Designing an antibody Fv against SdhE

The target is the FAD assembly factor SdhE from Piscirickettsiaceae.

Target sequence: MNDLDLSTQIKAIRLNCRRGNSETELLLQAYIDHLAEKSDPEALHELSTLVAENDQDLFHWLMTPTDAPQYYQTLIERIRQTYLKSA

Starting Fv, with VH and VL each numbered sequentially: VH: QVQLVQSGAEVKKPGSSVKVSCKASGGSISSYAISWVRQAPGQGLEWMGWIFPYYRTANYAQKFQGRVIITADESSNTAYMELNSLKSEDTAVYYCAKGLSEDGDRSWLFLGQYLAIWGQGTMVTVSS VL: DIVLTQTPLSLPVSLGDQASISCRSSQSLLHRNGIRLLHWYLQKPGQSPKLLIYKESNRASGVPDRFSGSGSGTDFTLKISRVEAEDLGVYFCSQSLLLDLITFGAGTKLELK

Co-folded model of the target and the binder:
């Protein structure tokens, strides 16, 4: 995998992180920034599936992780912890 | 201009529940977060939780988890805070307050929420 | 939890004095976007709290310019250049850095000597 492909994936994910609320955008942007530093393509793919969800569900799950589908709960907790460390 | 008007004072017995209302005017309650803050006599401010009706999300401070329920009714444009299993130390003034919903910087401050507009407060007295 | 420690708890003044109130945070309130998420409220007797300063240094609408806020990541100061009678009351700092937690300082009572 070359750096250009990763950079293009990050740009695409950032566009999908534009949301109707600051909280969702801030949490997602912090995690994207973290992933960009770590060069973790598997984590980027994981995130790309989450950001395809609608705004109401995504915000709700980010604020209340236990209400998220089981398959998202670990990812959502990582996103929250990344934001809290980088805040 | 949003205004928040709360229900009147209440006197309650220990073990009972109270439900305080907060009616918004000048905008839809769905469009912003409503926080609840209480203040015991002679004491400081204590945040209890918030609701953001558009996102169907309510969160509570850990101290109140399990005893407080915050809801909203969009048809009456009213938020509610219900506190169960009342004790004498729950005697306080309860405020609702609106977080930021400003212009072009609107969404950015929900995580950095400051409470711009406050209701007049509701005194809840729990007599033991 | 982020703990906010206000000093002093009581500040006796004469009208016309300069007043300074401190708020110290147990951790940095500097958000990654460069903004410090520390706010100040004034509560006059028998009234609801009223927003005074938001995001460290921004005056809320209608707040006179004799009020100013400053700070670093953990140490914040509210100054009143010339105290007037309408400024008396309890000042609270508040932080909103964390996702699901707002906390307040214990308050500083500004009162006449």
């Amino acid at each position: 995998m070359n750096d250009l492909d990763l950079s293009t994936q990050i740009k695409a994910i950032r566009l999908n992180c534009r949301r109707g609320n600051s909280e969702t955008e801030l949490l997602l942007q912090a995690y994207i920034d973290h992933l960009a530093e770590k060069s973790d393509p598997e984590a980027l793919h994981e995130l790309s599936t989450l950001v395809a969800e609608n705004d109401q569900d995504l915000f709700h799950w980010l604020m209340t992780p236990t209400d998220a589908p089981q398959y998202y709960q670990t990812l959502i907790e990582r996103i929250r912890q990344t934001y809290l460390k980088s805040a | 201009q949003v205004q928040l008007v709360q229900s009147g004072a209440e006197v309650k017995k220990p073990g009972s529940s109270v439900k305080v209302s907060c009616k918004a005017s000048g905008g839809s309650i769905s469009s912003y977060a409503i926080s609840w803050v209480r203040q015991a006599p002679g004491q400081g401010l204590e945040w209890m939780g918030w609701i953001f009706p558009y996102y169907r999300t309510a969160n509570y401070a850990q101290k109140f988890q399990g005893r407080v329920i915050i809801t909203a009714d969009e048809s009456s444009n009213t938020a509610y805070m219900e506190l169960n299993s009342l004790k004498s130390e729950d005697t306080a003034v309860y405020y609702c307050a609106k977080g930021l919903s400003e212009d072009g910087d609107r969404s950015w401050l929900f995580l950095g929420q400051y409470l711009a507009i406050w209701g007049q407060g509701t005194m809840v007295t729990v007599s033991s | 939890d982020i703990v906010l420690t206000q000093t002093p708890l009581s500040l006796p003044v004469s009208l016309g004095d300069q007043a300074s109130i401190s708020c110290r945070s147990s951790q940095s309130l500097l958000h990654r976007n460069g903004i410090r998420l520390l706010h100040w409220y004034l509560q006059k007797p028998g009234q609801s709290p009223k927003l005074l300063i938001y995001k460290e240094s921004n005056r809320a609408s209608g707040v006179p310019d004799r009020f100013s806020g400053s700070g670093s990541g953990t140490d914040f100061t509210l100054k009143i250049s010339r105290v007037e009678a309408e400024d008396l009351g309890v000042y609270f700092c508040s932080q909103s850095l964390l996702l699901d937690l707002i906390t307040f300082g214990a308050g500083t009572k500004l009162e006449l000597k």

All structures and effects described here come from a structural model, so they are plausible predictions that no experiment has verified.

The first candidate, VL D100→Q in CDR-L3, is expected to be a stronger binder. The aspartate forms a salt bridge with target R80, whereas the glutamine only grazes target L84. Meanwhile VL L98 gains packing against target E23 and L27, and VL R32 against target Y83. This closer hydrophobic fit may be worth more than the charge pair. The candidate becomes the current lead.

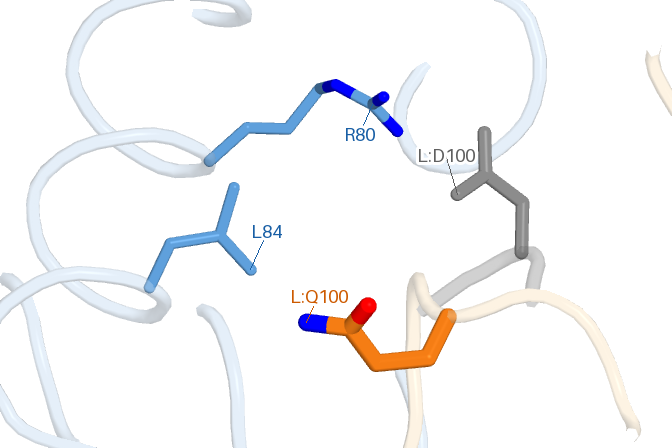
VL D100→Q near target R80 and L84, with the old side chain gray, the new one orange and target residues blue. Dashes in these pictures mark polar contacts in a single prediction; the description keeps to bonds found in a majority of the models.

VH F110→L, in CDR-H3, is predicted to be neutral. Leucine packs against target E23 and keeps the backbone hydrogen bond to it, just as phenylalanine does, so the aromatic ring seems dispensable. The current lead stays.

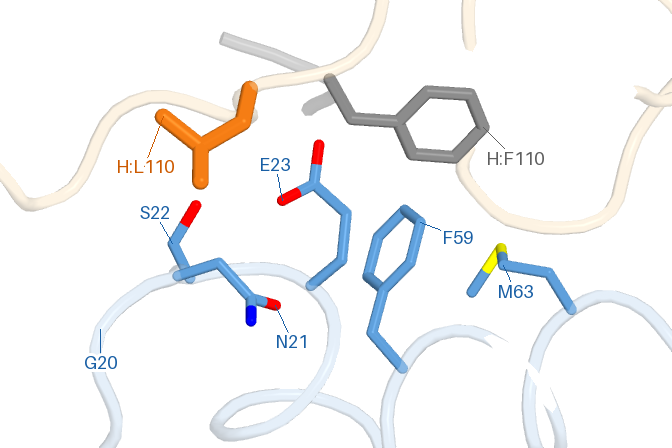
VH F110→L with target N21, S22, E23 and F59.

Combining VH F52→M with VL L99→F gives a predicted loss. In CDR-H2, methionine packs against target F59, which the phenylalanine hardly reaches. In CDR-L3, the new ring meets the same target residues as the leucine: L27, M63, R80, Y83 and L84. These contacts do not explain the loss, and neither change is kept.

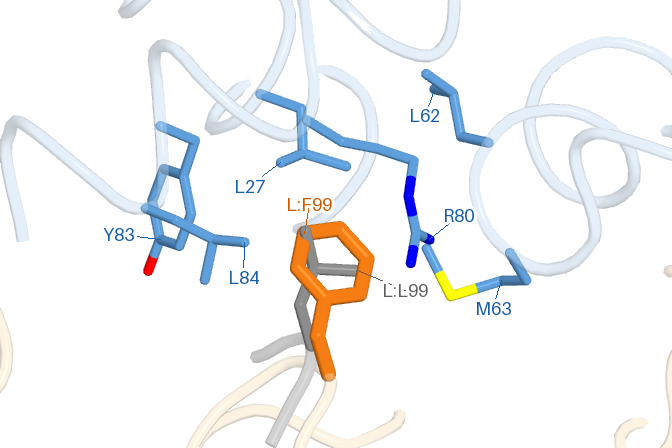
VL L99→F among target L27, M63, R80, Y83 and L84.

With VH Y55→P and F110→R, predicted binding is much weaker. The model no longer places the Fv reliably, so only the old contacts can guide us. VH Y55, in CDR-H2, hydrogen-bonds to target N21 and lies against target D55, Q56 and F59. Proline has neither the reach nor the hydroxyl for that job, though the arginine may also contribute. Both are dropped.

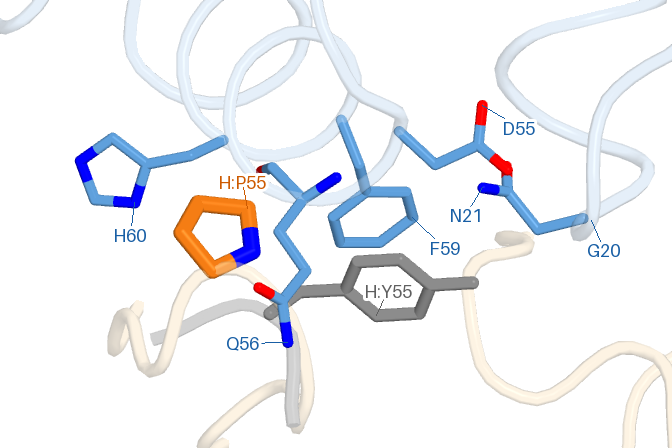
VH Y55→P, overlaid on the earlier pose, with target N21, D55, Q56 and F59.

The CDR-H3 pair VH R106→E and S107→G leaves predicted binding about the same. VH R106 forms a salt bridge with target E25 but also sits near the like-charged target R18, and glutamate makes no lasting contact. Losing an attraction and a repulsion together may roughly cancel. Glycine still hydrogen-bonds to target S22 through its backbone. The current lead is unchanged.

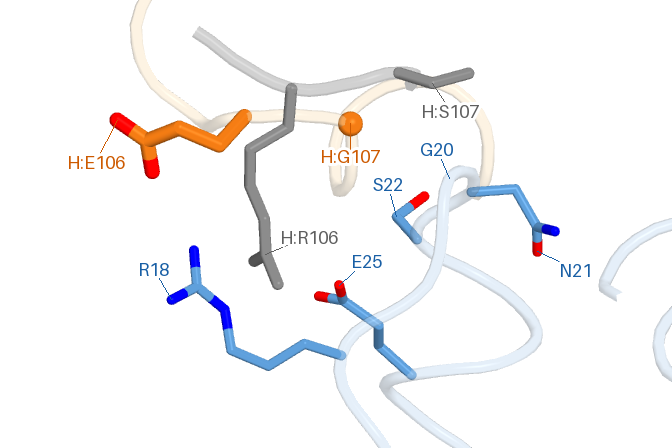
VH R106→E and S107→G near target R18, S22 and E25.

A large predicted loss follows from VH Y54→H, VH N59→S and VL L99→I. In CDR-H2, histidine keeps the backbone hydrogen bond to target Q56 but not the tyrosine's packing, and the shorter serine loses the asparagine's hydrogen bond to target T64. Isoleucine, branched closer to the backbone than leucine, gives up target R80 and L84, while neighboring VL L98 loses target E23 and L27. Both chains suffer, so no single change can be blamed, and none is kept.

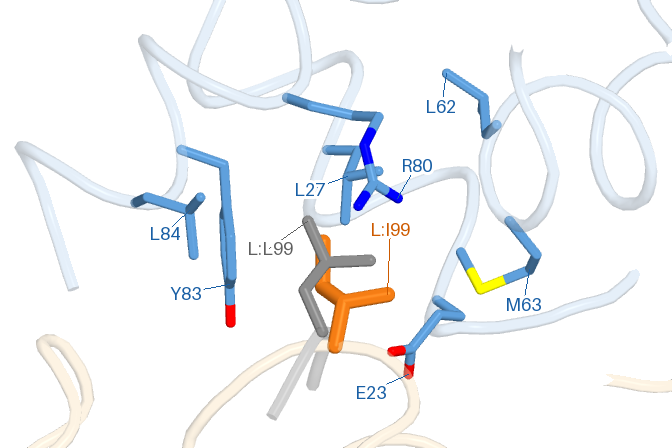
VL L99→I with target L27, M63, R80, Y83 and L84.

The candidate carrying VH Y55→D, R56→S and T57→S is expected to be a much weaker binder, and its placement on the target is uncertain. In the current lead, VH R56 pairs with target D57, and VH T57 packs against target F59 and M63 while hydrogen-bonding to target H60. The serines lack the charge and the methyl group that probably support that fit, and the aspartate would bring an acid near target D55. The set is discarded.

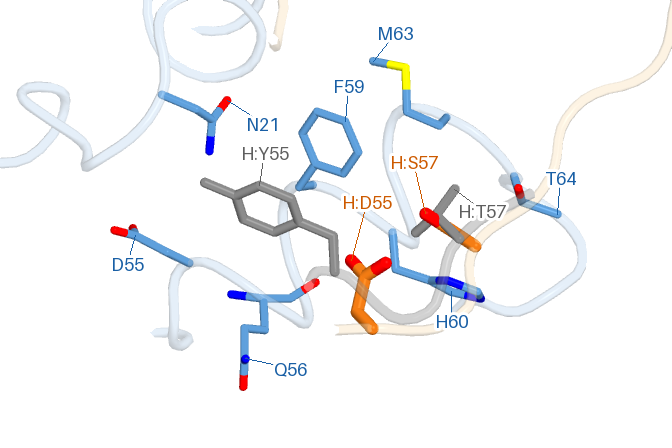
VH Y55→D and T57→S, overlaid on the earlier pose, with target N21, D55, F59, H60 and M63.

Together, VH Y55→W, VL H31→K and VL L99→A are predicted to be strongly deleterious. No trustworthy complex emerges. Tryptophan is bulkier than tyrosine and lacks its hydroxyl, lysine replaces a CDR-L1 histidine that touches target L26 and hydrogen-bonds to target Y83, and alanine is probably too small to cover the leucine's patch. Any of these could matter, and none goes forward.

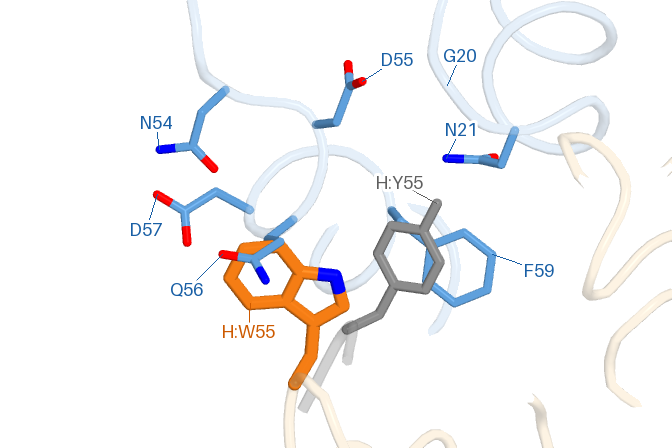
VH Y55→W, overlaid on the earlier pose, with target N21, D55, Q56 and F59.

For VH W108→R with L109→T, both in CDR-H3, predicted binding is stronger. The tryptophan rests against target S22, whereas arginine forms a salt bridge with target E25, despite approaching target R18. The leucine only brushes target E23, but with threonine the backbone hydrogen-bonds to that of target S22. Polar residues may suit this charged edge better, although the two effects cannot be separated. This candidate is now the current lead.

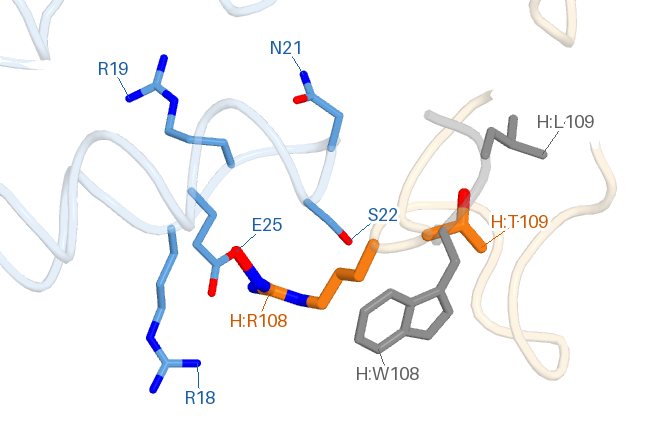
VH W108→R and L109→T near target R18, S22 and E25, with the old binder overlaid on the new pose.

Changing VH F110→I, VH G112→L and VL L101→P brings a predicted gain. The phenylalanine packs against target E23 and L26, while the isoleucine and the new leucine only skim target E23. VL position 101 has no stable target contact before or after. Contacts therefore do not account for the gain. Replacing a glycine and adding a proline might stiffen CDR-H3 and CDR-L3, but that is conjecture. All three enter the current lead.

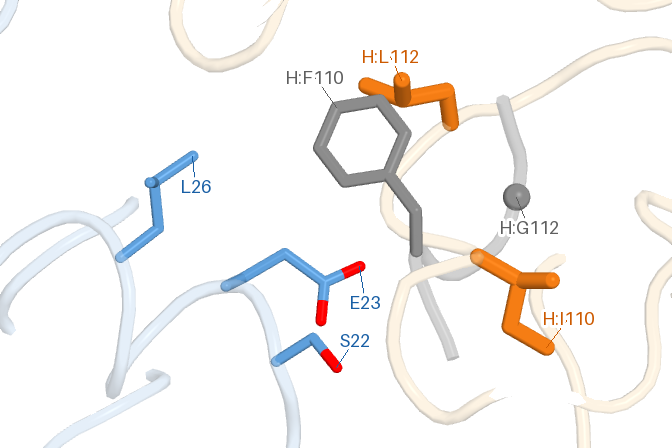
VH F110→I and G112→L with target S22, E23 and L26.

VL R36→N with L98→I is expected to give a weaker binder. Position 36, in CDR-L1, does not engage the target in either form. VL L98 spans target E23, L26, L27, M63 and Y83, and isoleucine retains only E23 and Y83. That lost hydrophobic packing is the likelier cause, even though VL H31 gains contact with target Y83. The pair is set aside.

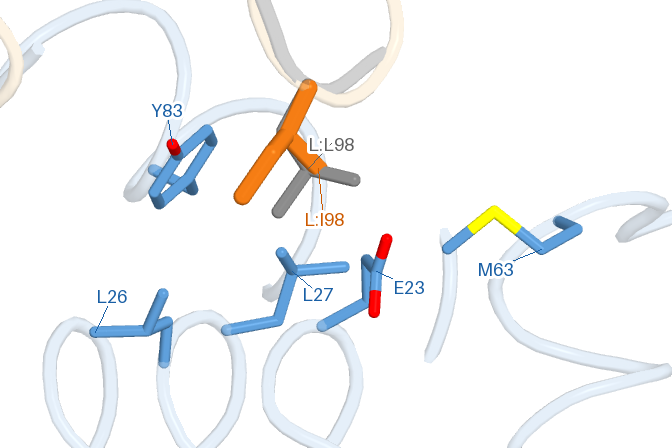
VL L98→I with target E23, L26, L27, M63 and Y83.

On its own, VH Y55→L produces a large predicted loss. Leucine still packs against target Q56 and F59 but loses both the packing and the hydrogen bond to target N21. Its neighbors loosen too: VH W50 leaves target F59, VH Y54 loses its backbone hydrogen bond to target Q56, and VH R56 its salt bridge with target D57. The tyrosine appears to hold CDR-H2 in place, consistent with the other substitutions here, and it stays.

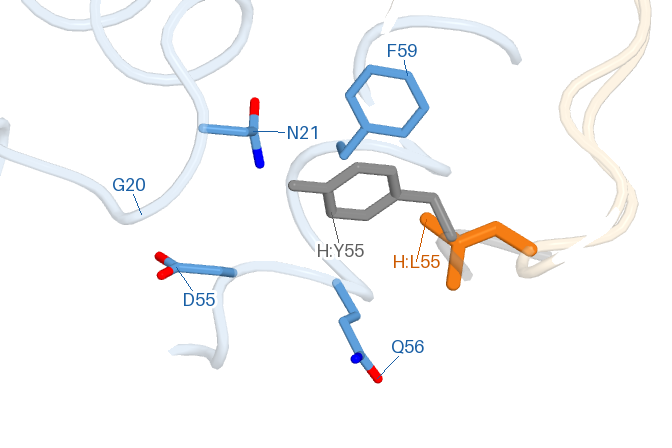
VH Y55→L with target N21, Q56 and F59.

Predicted binding is far weaker with VL R32→A and L99→N. Alanine removes the CDR-L1 arginine's packing against target L26. Asparagine, close to leucine in size but polar, keeps only target R80 and loses target L27, M63, Y83 and L84. A poor match to that hydrophobic patch probably explains much of the loss, though the alanine may share in it. Neither is adopted.

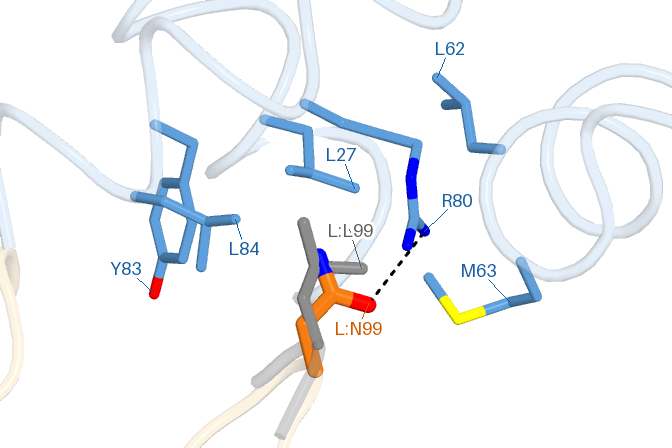
VL L99→N with target L27, M63, R80, Y83 and L84.

The combination of VH Y54→S, T57→L and I110→K is predicted to be deleterious. Serine loses the tyrosine's hold on target Q56. Leucine packs against target F59, H60 and M63 but cannot make threonine's hydrogen bond to H60, and adjacent VH R56 loses target D57 and H60. Lysine adds contacts with target N21, E23 and F59, apparently too little to offset the disruption of CDR-H2. The current lead stands.

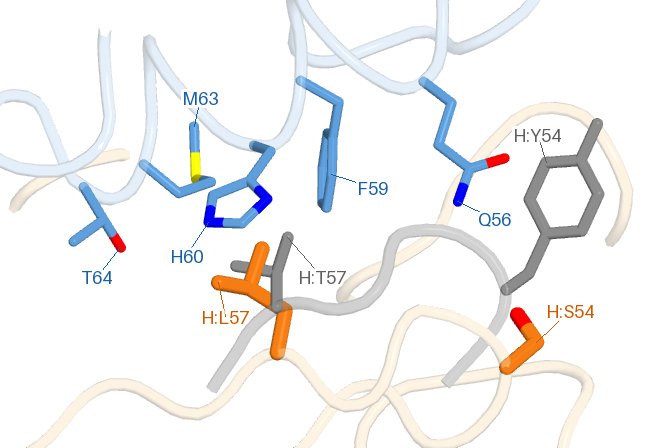
VH Y54→S and T57→L with target Q56, F59, H60 and M63.

VH G104→D, in CDR-H3, is predicted to make little difference. Neither residue makes a persistent contact with the target, so the added charge seems to have no partner. The change is not kept.

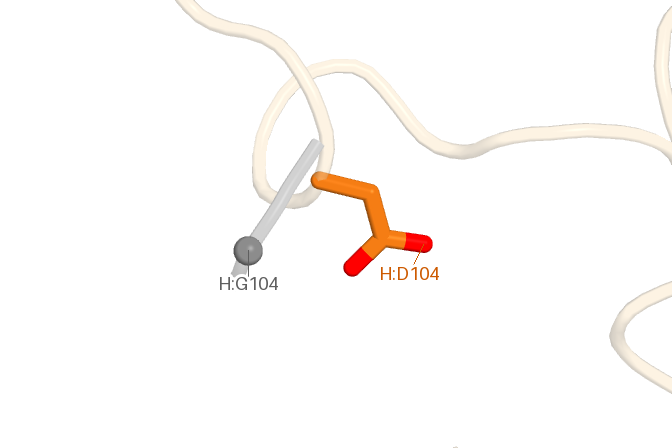
VH G104→D, with the old binder overlaid on the new pose and no target residue close enough to draw.

The best design overall carries VH W108→R, L109→T, F110→I and G112→L, with VL D100→Q and L101→P. Its interface is modelled with confidence, and it is expected to be a much stronger binder than the starting Fv.

Final sequence: VH: QVQLVQSGAEVKKPGSSVKVSCKASGGSISSYAISWVRQAPGQGLEWMGWIFPYYRTANYAQKFQGRVIITADESSNTAYMELNSLKSEDTAVYYCAKGLSEDGDRSRTILLQYLAIWGQGTMVTVSS VL: DIVLTQTPLSLPVSLGDQASISCRSSQSLLHRNGIRLLHWYLQKPGQSPKLLIYKESNRASGVPDRFSGSGSGTDFTLKISRVEAEDLGVYFCSQSLLLQPITFGAGTKLELK

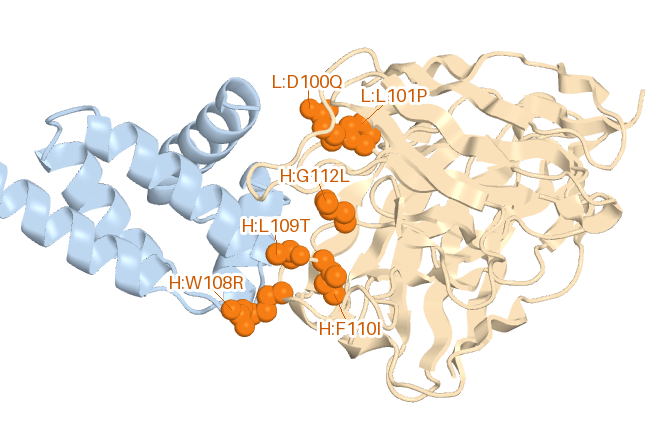
The whole final complex, with the target pale blue, the binder pale orange and side chains that differ from the start as orange spheres.

The predictions favor a binder that grips this mostly helical surface with CDR-H2 and CDR-L3. In CDR-H2, the clearest preference is tyrosine at VH 55, with its hydrogen bond to target N21 and its ring against target Q56 and F59. Around it, the favored design keeps aromatics at VH W50 and Y54, a positive charge at VH R56 for target D57, and small hydrogen-bonding residues at VH T57 and N59 for target H60 and the M63 backbone. In CDR-L3, the predictions favor leucines at VL 98 and 99, covering target L26, L27, M63, Y83 and L84, with VL H31 and R32 alongside on target L26. Neutral glutamine is preferred to aspartate at VL 100.

CDR-H3 looks more forgiving, accepting polar residues at VH 108 and 109 and aliphatic ones at VH 110 and 112. The salt bridge from VH R108 to target E25 does not persist in the final model, so it should not be treated as essential. The predictions argue against replacing VH Y55, stripping hydrogen-bonding groups from CDR-H2, or altering the size, branching or polarity of the two VL leucines, although those leucines were only ever changed alongside other residues.